The target is a zinc-finger domain-containing protein from Photorhabdus, or possibly one domain of it: MLSCYQATRLMSQALDEKIVLSQHVQLMLHLRICDGCRNFRQQLADLRTITSAFARGENENQNKVT

The starting design is an 88-residue minibinder: DRKLIFLKKLKKHVKKFRENVEKNGDEENVEVFLFEVVKLLKNIGFDELAEELMEIAAENEDMPLKAVEDFLQLLDSYIEEAKEEAAN

A model of the two together, with the target as the first chain:
């Protein structure tokens, strides 16, 4: 079973590169039982939303032709 | 300017992250969070801010909450600069 330390390191690795299926499954299992790690993953997702909205705002200023 | 709005939103999110770390004691999350911020800042064109953040993270590996505080101060400097540029 992954520790919180191992899960955090694995989340960092997954942000930069693909991880193998067994690592993904182990991370998902850890996230089912660890509220702290689930909250942290949500914070990373929110961060990506903020930066993507900034980038999309610039793209949306360029006409969205049908 | 959308730059100022973005910097303020980022600061608010970093403050929320700091509060969660202080409450939960999840200091191991700080390194991952800061490096994700570095990556995202480079992707949207804030290369100088990203590099400065990377230095803060490297200098404070053993003091994660200090690294977050230093990042918040760095963001404040960028926000004030953006305000002054908009005023001129």
């Amino acid at each position: 079973m992954l520790s919180c330390y191992q899960a955090t390191r694995l989340m960092s690795q997954a942000l930069d590169e693909k991880i193998v299926l067994s690592q993904h499954v182990q991370l998902m299992l850890h996230l089912r039982i660890c509220d702290g790690c689930r909250n942290f993953r949500q914070q990373l997702a929110d961060l990506r939303t903020i930066t993507s909205a900034f980038a999309r705002g610039e793209n949306e200023n360029q006409n969205k032709v049908t | 300017d959308r730059k100022l709005i973005f910097l303020k939103k980022l600061k608010k999110h970093v403050k929320k992250f700091r509060e969660n770390v202080e409450k939960n004691g999840d200091e191991e999350n700080v390194e991952v969070f800061l490096f994700e911020v570095v990556k995202l800042l480079k992707n949207i064109g804030f290369d100088e801010l990203a590099e400065e953040l990377m230095e803060i993270a490297a200098e404070n590996e053993d003091m994660p909450l200090k690294a977050v505080e230093d990042f918040l101060q760095l963001l404040d400097s960028y926000i004030e600069e953006a305000k002054e540029e908009a005023a001129n």

The site is a helical surface with a hydrophobic strip formed by the target's L15, F40, L44, L47, I50 and F54, bordered by polar and charged residues such as D16, N39, Q43 and R48. The binder covers it with two helices, and all mutations are in the binder. Structures and outcomes here are computed, so every effect on binding is an estimate that no experiment has tested.

The first design changes E to V at position 28, in the second helix, and scores level with the start, which remains the current lead. Glutamate only grazes the target's C4 and T8, and valine only grazes its F40.

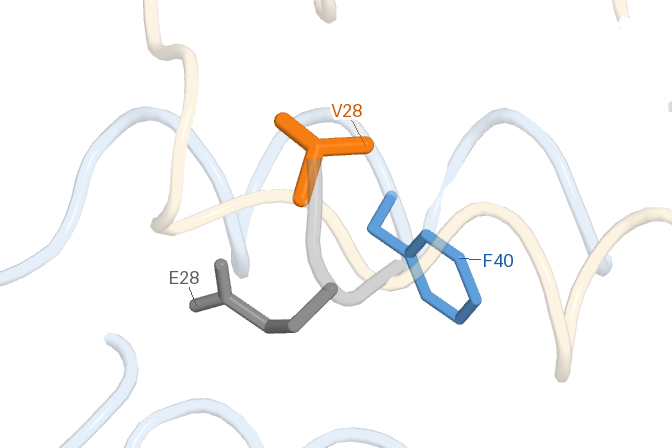
E to V at position 28 near target F40, with the old side chain overlaid on the new pose in gray, the new one in orange and the target in blue. Only one of the repeated predictions is pictured each time, with dashes for its possible hydrogen bonds; the text follows the consensus of the predictions, so the two can differ.

Pairing F to H at position 17 with F to W at position 33 also makes little difference. On the first helix, histidine trades contact with target F40 for a hydrogen bond to target Q43. On the second, tryptophan keeps target F40 and reaches L47. Neither is kept.

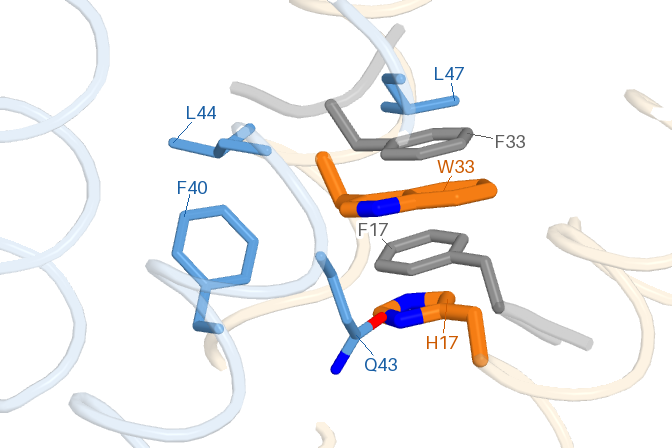
F to H at position 17 and F to W at position 33, with target F40, Q43, L44 and L47.

With K to V at position 39 as its partner, F to H at position 17 scores below the current lead. Valine cannot form lysine's salt bridge to target D16, which may be the cost, but the modeled placement is too uncertain to tell.

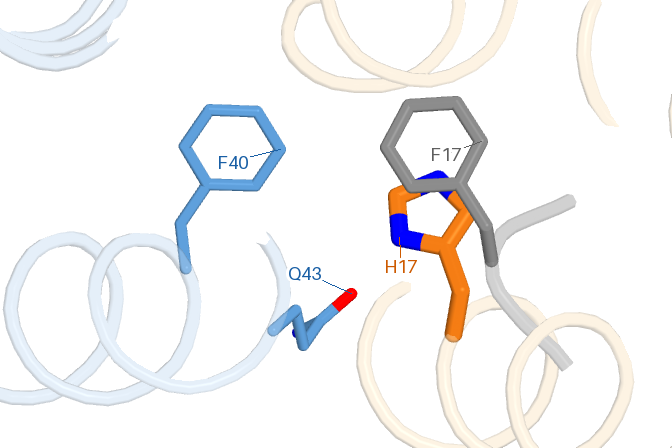
F to H at position 17, with target F40 and Q43.

Changing V to I at position 37 gives a tie. Both side chains rest against target L47, and the extra carbon brings no evident benefit.

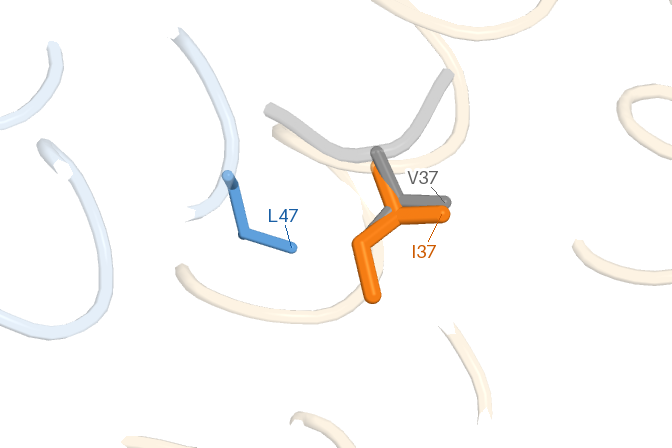
V to I at position 37, beside target L47.

The next design, L to S at position 40 plus I to V at position 44, scores about the same as the current lead. Serine gives up the target's L47 and R48 but keeps T51, while valine retains the target's T51 and F54 and adds A55. This stretch of the second helix tolerates the smaller pair, though the start stays in place.

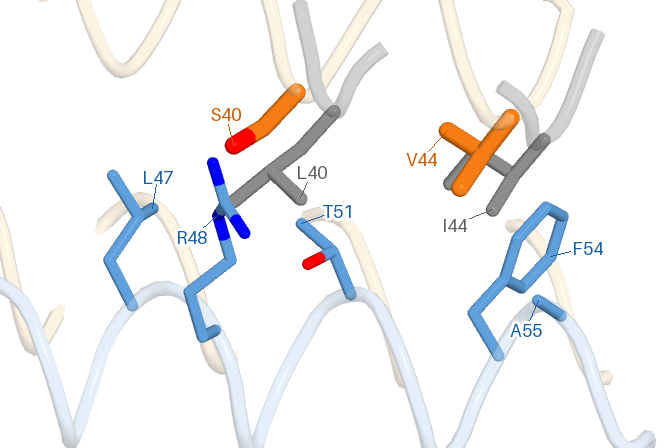
L to S at position 40 and I to V at position 44, with target L47, R48, T51, F54 and A55.

Combining F to H at position 17 with N to Q at position 29 scores far above the start and becomes the current lead. Histidine now both touches target F40 and hydrogen bonds to Q43, as a flat ring with polar nitrogens can. Glutamine stays on target F40 but loses asparagine's hydrogen bond to T8. Nearby, binder N20 gains hydrogen bonds to the target's N39 and G36 backbone. Since the earlier histidine designs show no gain, the credit belongs to the pair.

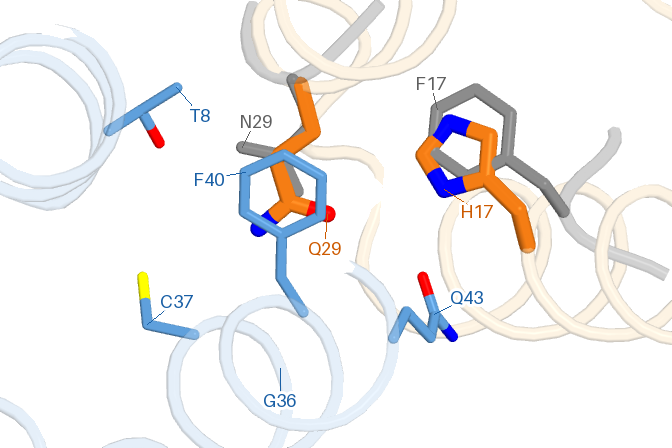
F to H at position 17 and N to Q at position 29, with target T8, G36, C37, F40 and Q43.

On this new background, E to V at position 36 with L to E at position 40 scores below the current lead. Valine keeps the target's L15 and L44 and adds S12 and L47. The new glutamate forms a salt bridge to target R48, but it also sits near the negative D16 and puts a charge against the hydrophobic L47. Those costs may outweigh the added contacts.

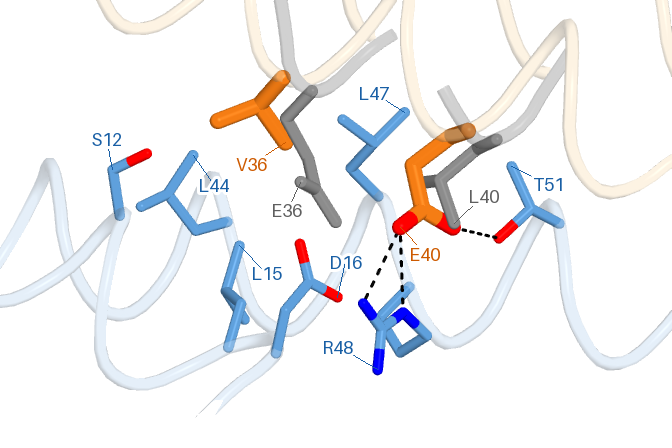
E to V at position 36 and L to E at position 40, with target L15, D16, L44, L47, R48 and T51.

A design with H to F at position 17 and D to N at position 26, in the loop, falls below the current lead. Phenylalanine touches the target's F40 and Q43, but its ring cannot supply the hydrogen bond, and binder N20 loses its bonds too. Position 26 hardly meets the target either way, so position 17 is the likelier cause.

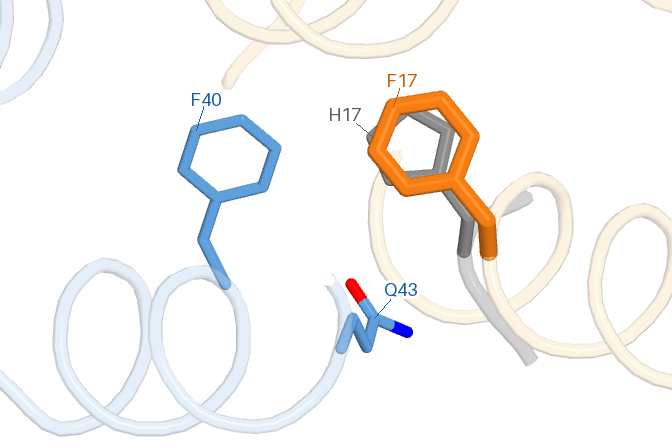
H to F at position 17, with target F40 and Q43.

Together, L to Y at position 4 and H to M at position 13 score level with the current lead. Position 4 has no lasting contact with either side chain. Methionine keeps histidine's contacts with the target's D46 and I50 and adds L47, to no clear advantage.

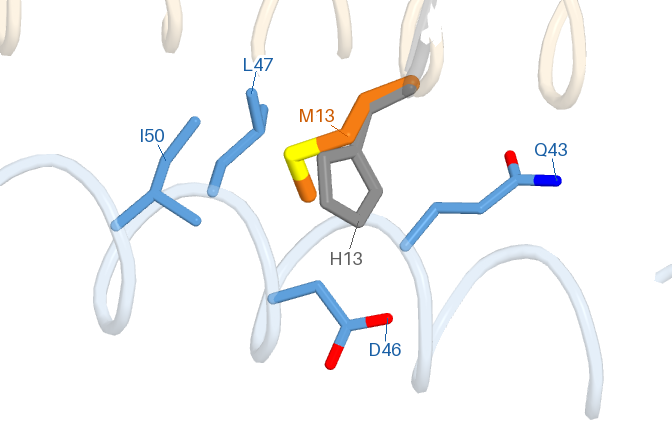
H to M at position 13, with target Q43, D46, L47 and I50.

Mutating F to Y at position 6 leaves the standing unchanged. The ring still lies on the target's I50, T51 and F54, and a new hydrogen bond to T51 adds little, perhaps because it only replaces bonds to water.

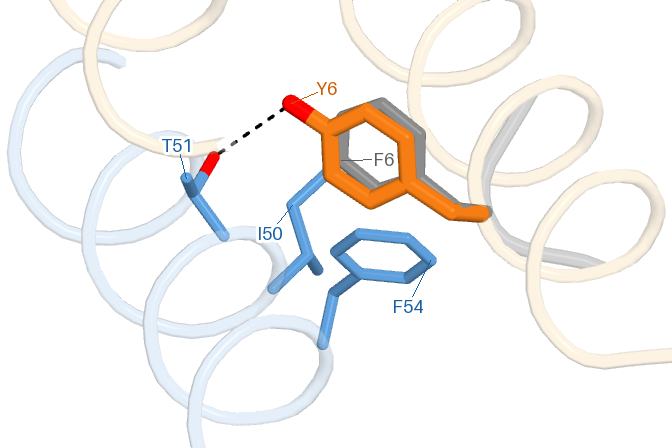
F to Y at position 6, with target I50, T51 and F54.

Next, K to E at position 9 with F to A at position 33 scores below the current lead. Position 9 still touches target I50, while alanine keeps target F40 but no longer reaches L47. Removing a large ring from the hydrophobic strip is a plausible cause, although the charge reversal could contribute.

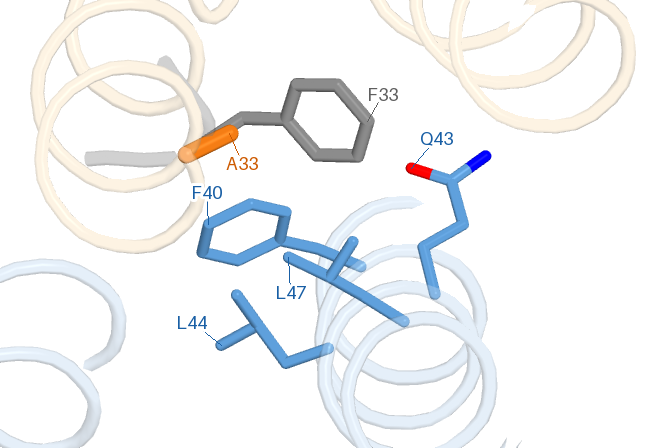
F to A at position 33, with target F40, Q43, L44 and L47.

The single mutation H to T at position 17 lands far below the current lead. Threonine loses target F40 and merely brushes Q43, and the hydrogen bonds from binder N20 disappear again. This isolates the value of histidine here: a short polar side chain apparently cannot span both target residues.

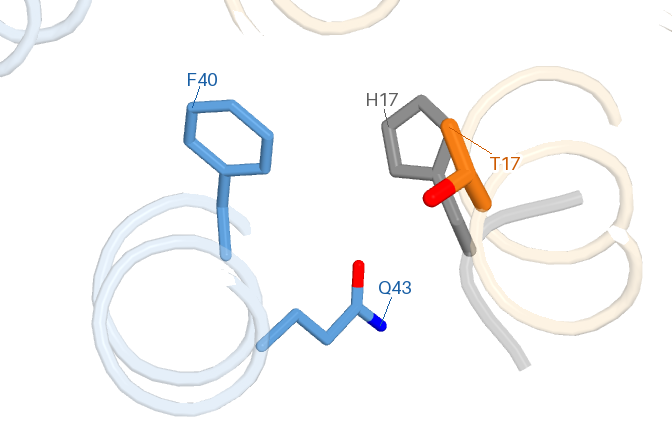
H to T at position 17, with target F40 and Q43.

Changing N to Y at position 20 scores below the current lead. Tyrosine lies against the target's G36 and N39 without the hydrogen bonds asparagine makes to them. This polar edge seems to reward a well-placed amide more than bulk.

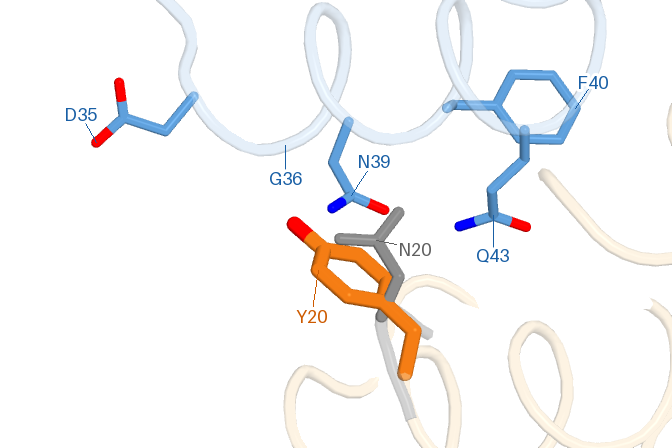
N to Y at position 20, with target D35, G36, N39, F40 and Q43.

One helical turn along, N to Y at position 24 scores above the current lead and takes its place. Asparagine touches only target G36, whereas tyrosine covers D35 as well, and binder N20 settles against target N39 with its bonds intact. The ring probably helps because it adds surface without sacrificing a hydrogen bond to the target.

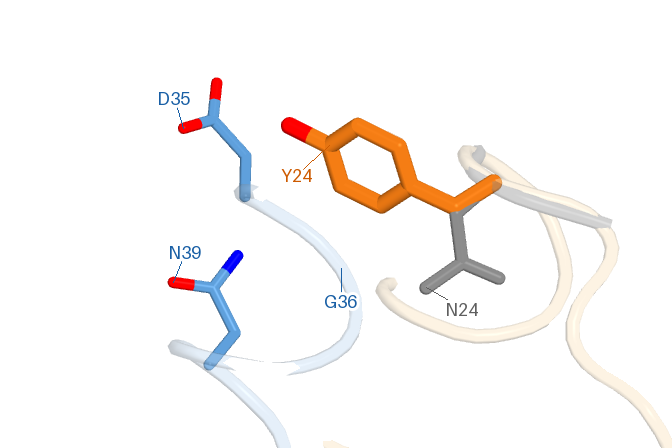
N to Y at position 24, with target D35, G36 and N39.

The design carrying N to Q at position 20 and E to Y at position 36 scores far below the current lead. The longer amide bonds to target Q43 in place of G36 and N39. Tyrosine keeps the target's L15 and L44 and adds L47, but forfeits the salt bridge to R48. Either loss could matter.

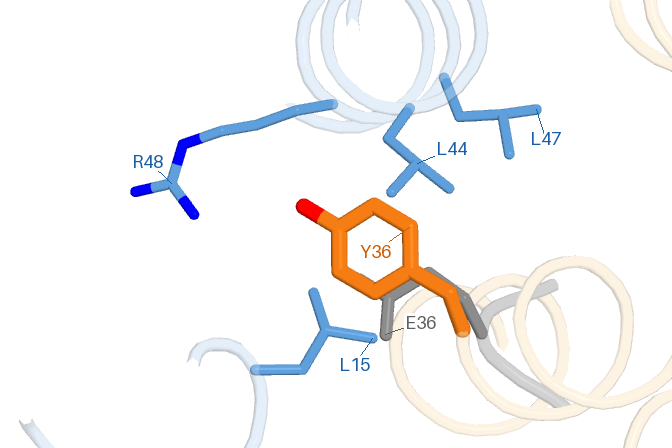
E to Y at position 36, with target L15, L44, L47 and R48.

Tried on the current lead, V to I at position 37 again scores about even. Target L47 remains the sole partner, and valine stays.

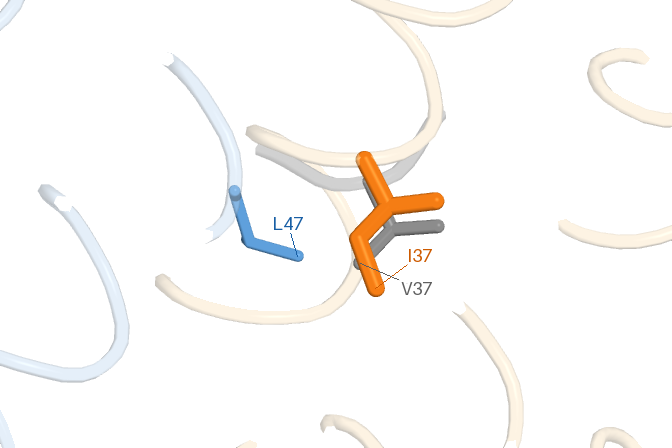
V to I at position 37, beside target L47.

Making Q to L at position 29 along with V to Q at position 32 puts the design far below the current lead. Both positions keep target F40, but leucine trades the target's T8 for G36, and glutamine trades its S12 for T8. Binder H17 comes off target F40 and binder N20 loses its hydrogen bonds, suggesting that changes on the second helix can unsettle the first.

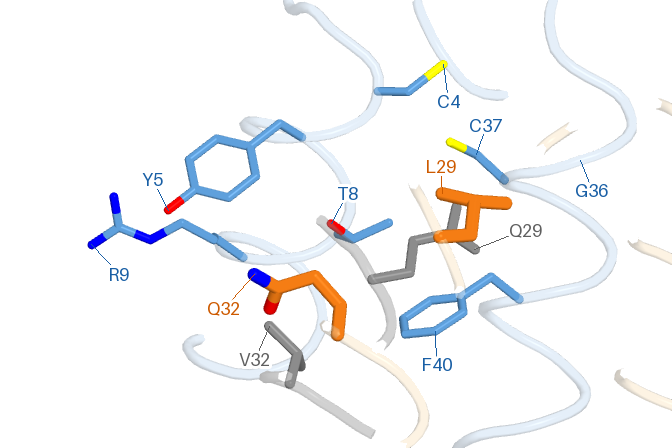
Q to L at position 29 and V to Q at position 32, with target residues including T8, G36 and F40.

On its own, I to S at position 44 scores far below the current lead. Serine keeps target F54 but loses T51, while binder R2 lets go of target F54 and binder F6 of target T51. Valine is tolerated here in an earlier paired design, so this cluster seems to need a branched hydrophobic side chain more than isoleucine specifically.

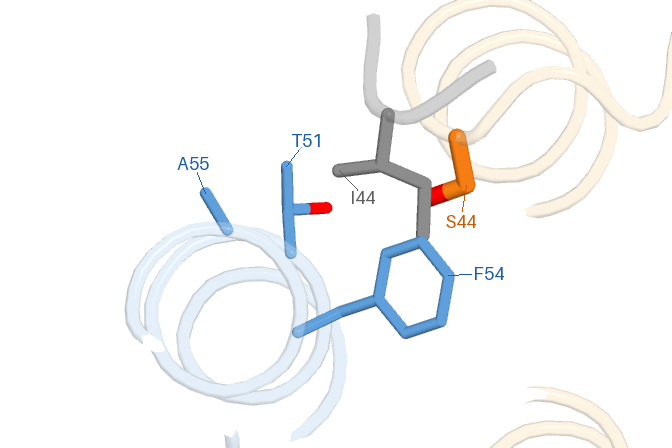
I to S at position 44, with target T51, F54 and A55.

The best design carries F to H at position 17, N to Q at position 29 and N to Y at position 24. It scores far above the start, with a confidently predicted interface.

Its sequence is: DRKLIFLKKLKKHVKKHRENVEKYGDEEQVEVFLFEVVKLLKNIGFDELAEELMEIAAENEDMPLKAVEDFLQLLDSYIEEAKEEAAN

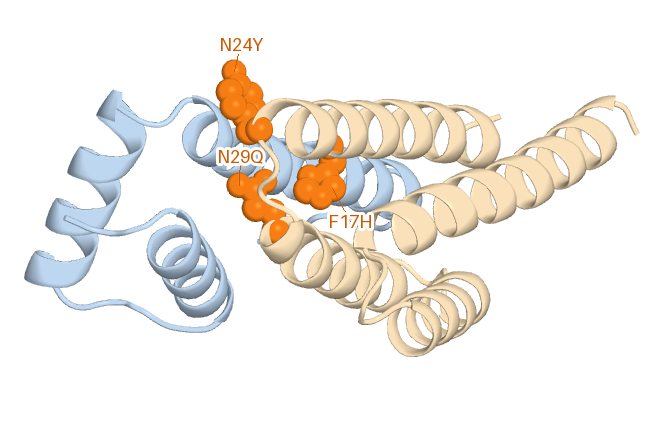
The final complex, with the target in pale blue, the binder in pale orange and the side chains that differ from the start as orange spheres.

The predictions favor a binder that keeps the target's hydrophobic strip covered. Binder F33 spans the target's F40 and L47, and binder F6 and I44 gather around its T51 and F54. There is some freedom here: tyrosine serves at position 6, methionine at 13 and isoleucine at 37.

At the polar border, the preferences look tighter. They are histidine at binder position 17 to bridge the target's F40 and Q43, accompanied by glutamine at 29 and valine at 32; asparagine at 20 to bond with the target's G36 backbone and N39; and tyrosine at 24 to cover its D35 and G36. Binder E36 and K39 appear worth keeping opposite the target's R48 and D16, though that evidence comes only from paired mutations. The models argue against small polar residues at binder positions 17 and 44, against trading the hydrogen bonds at 20 for bulk and, less certainly, against alanine at 33 or a negative charge at 40, near target D16.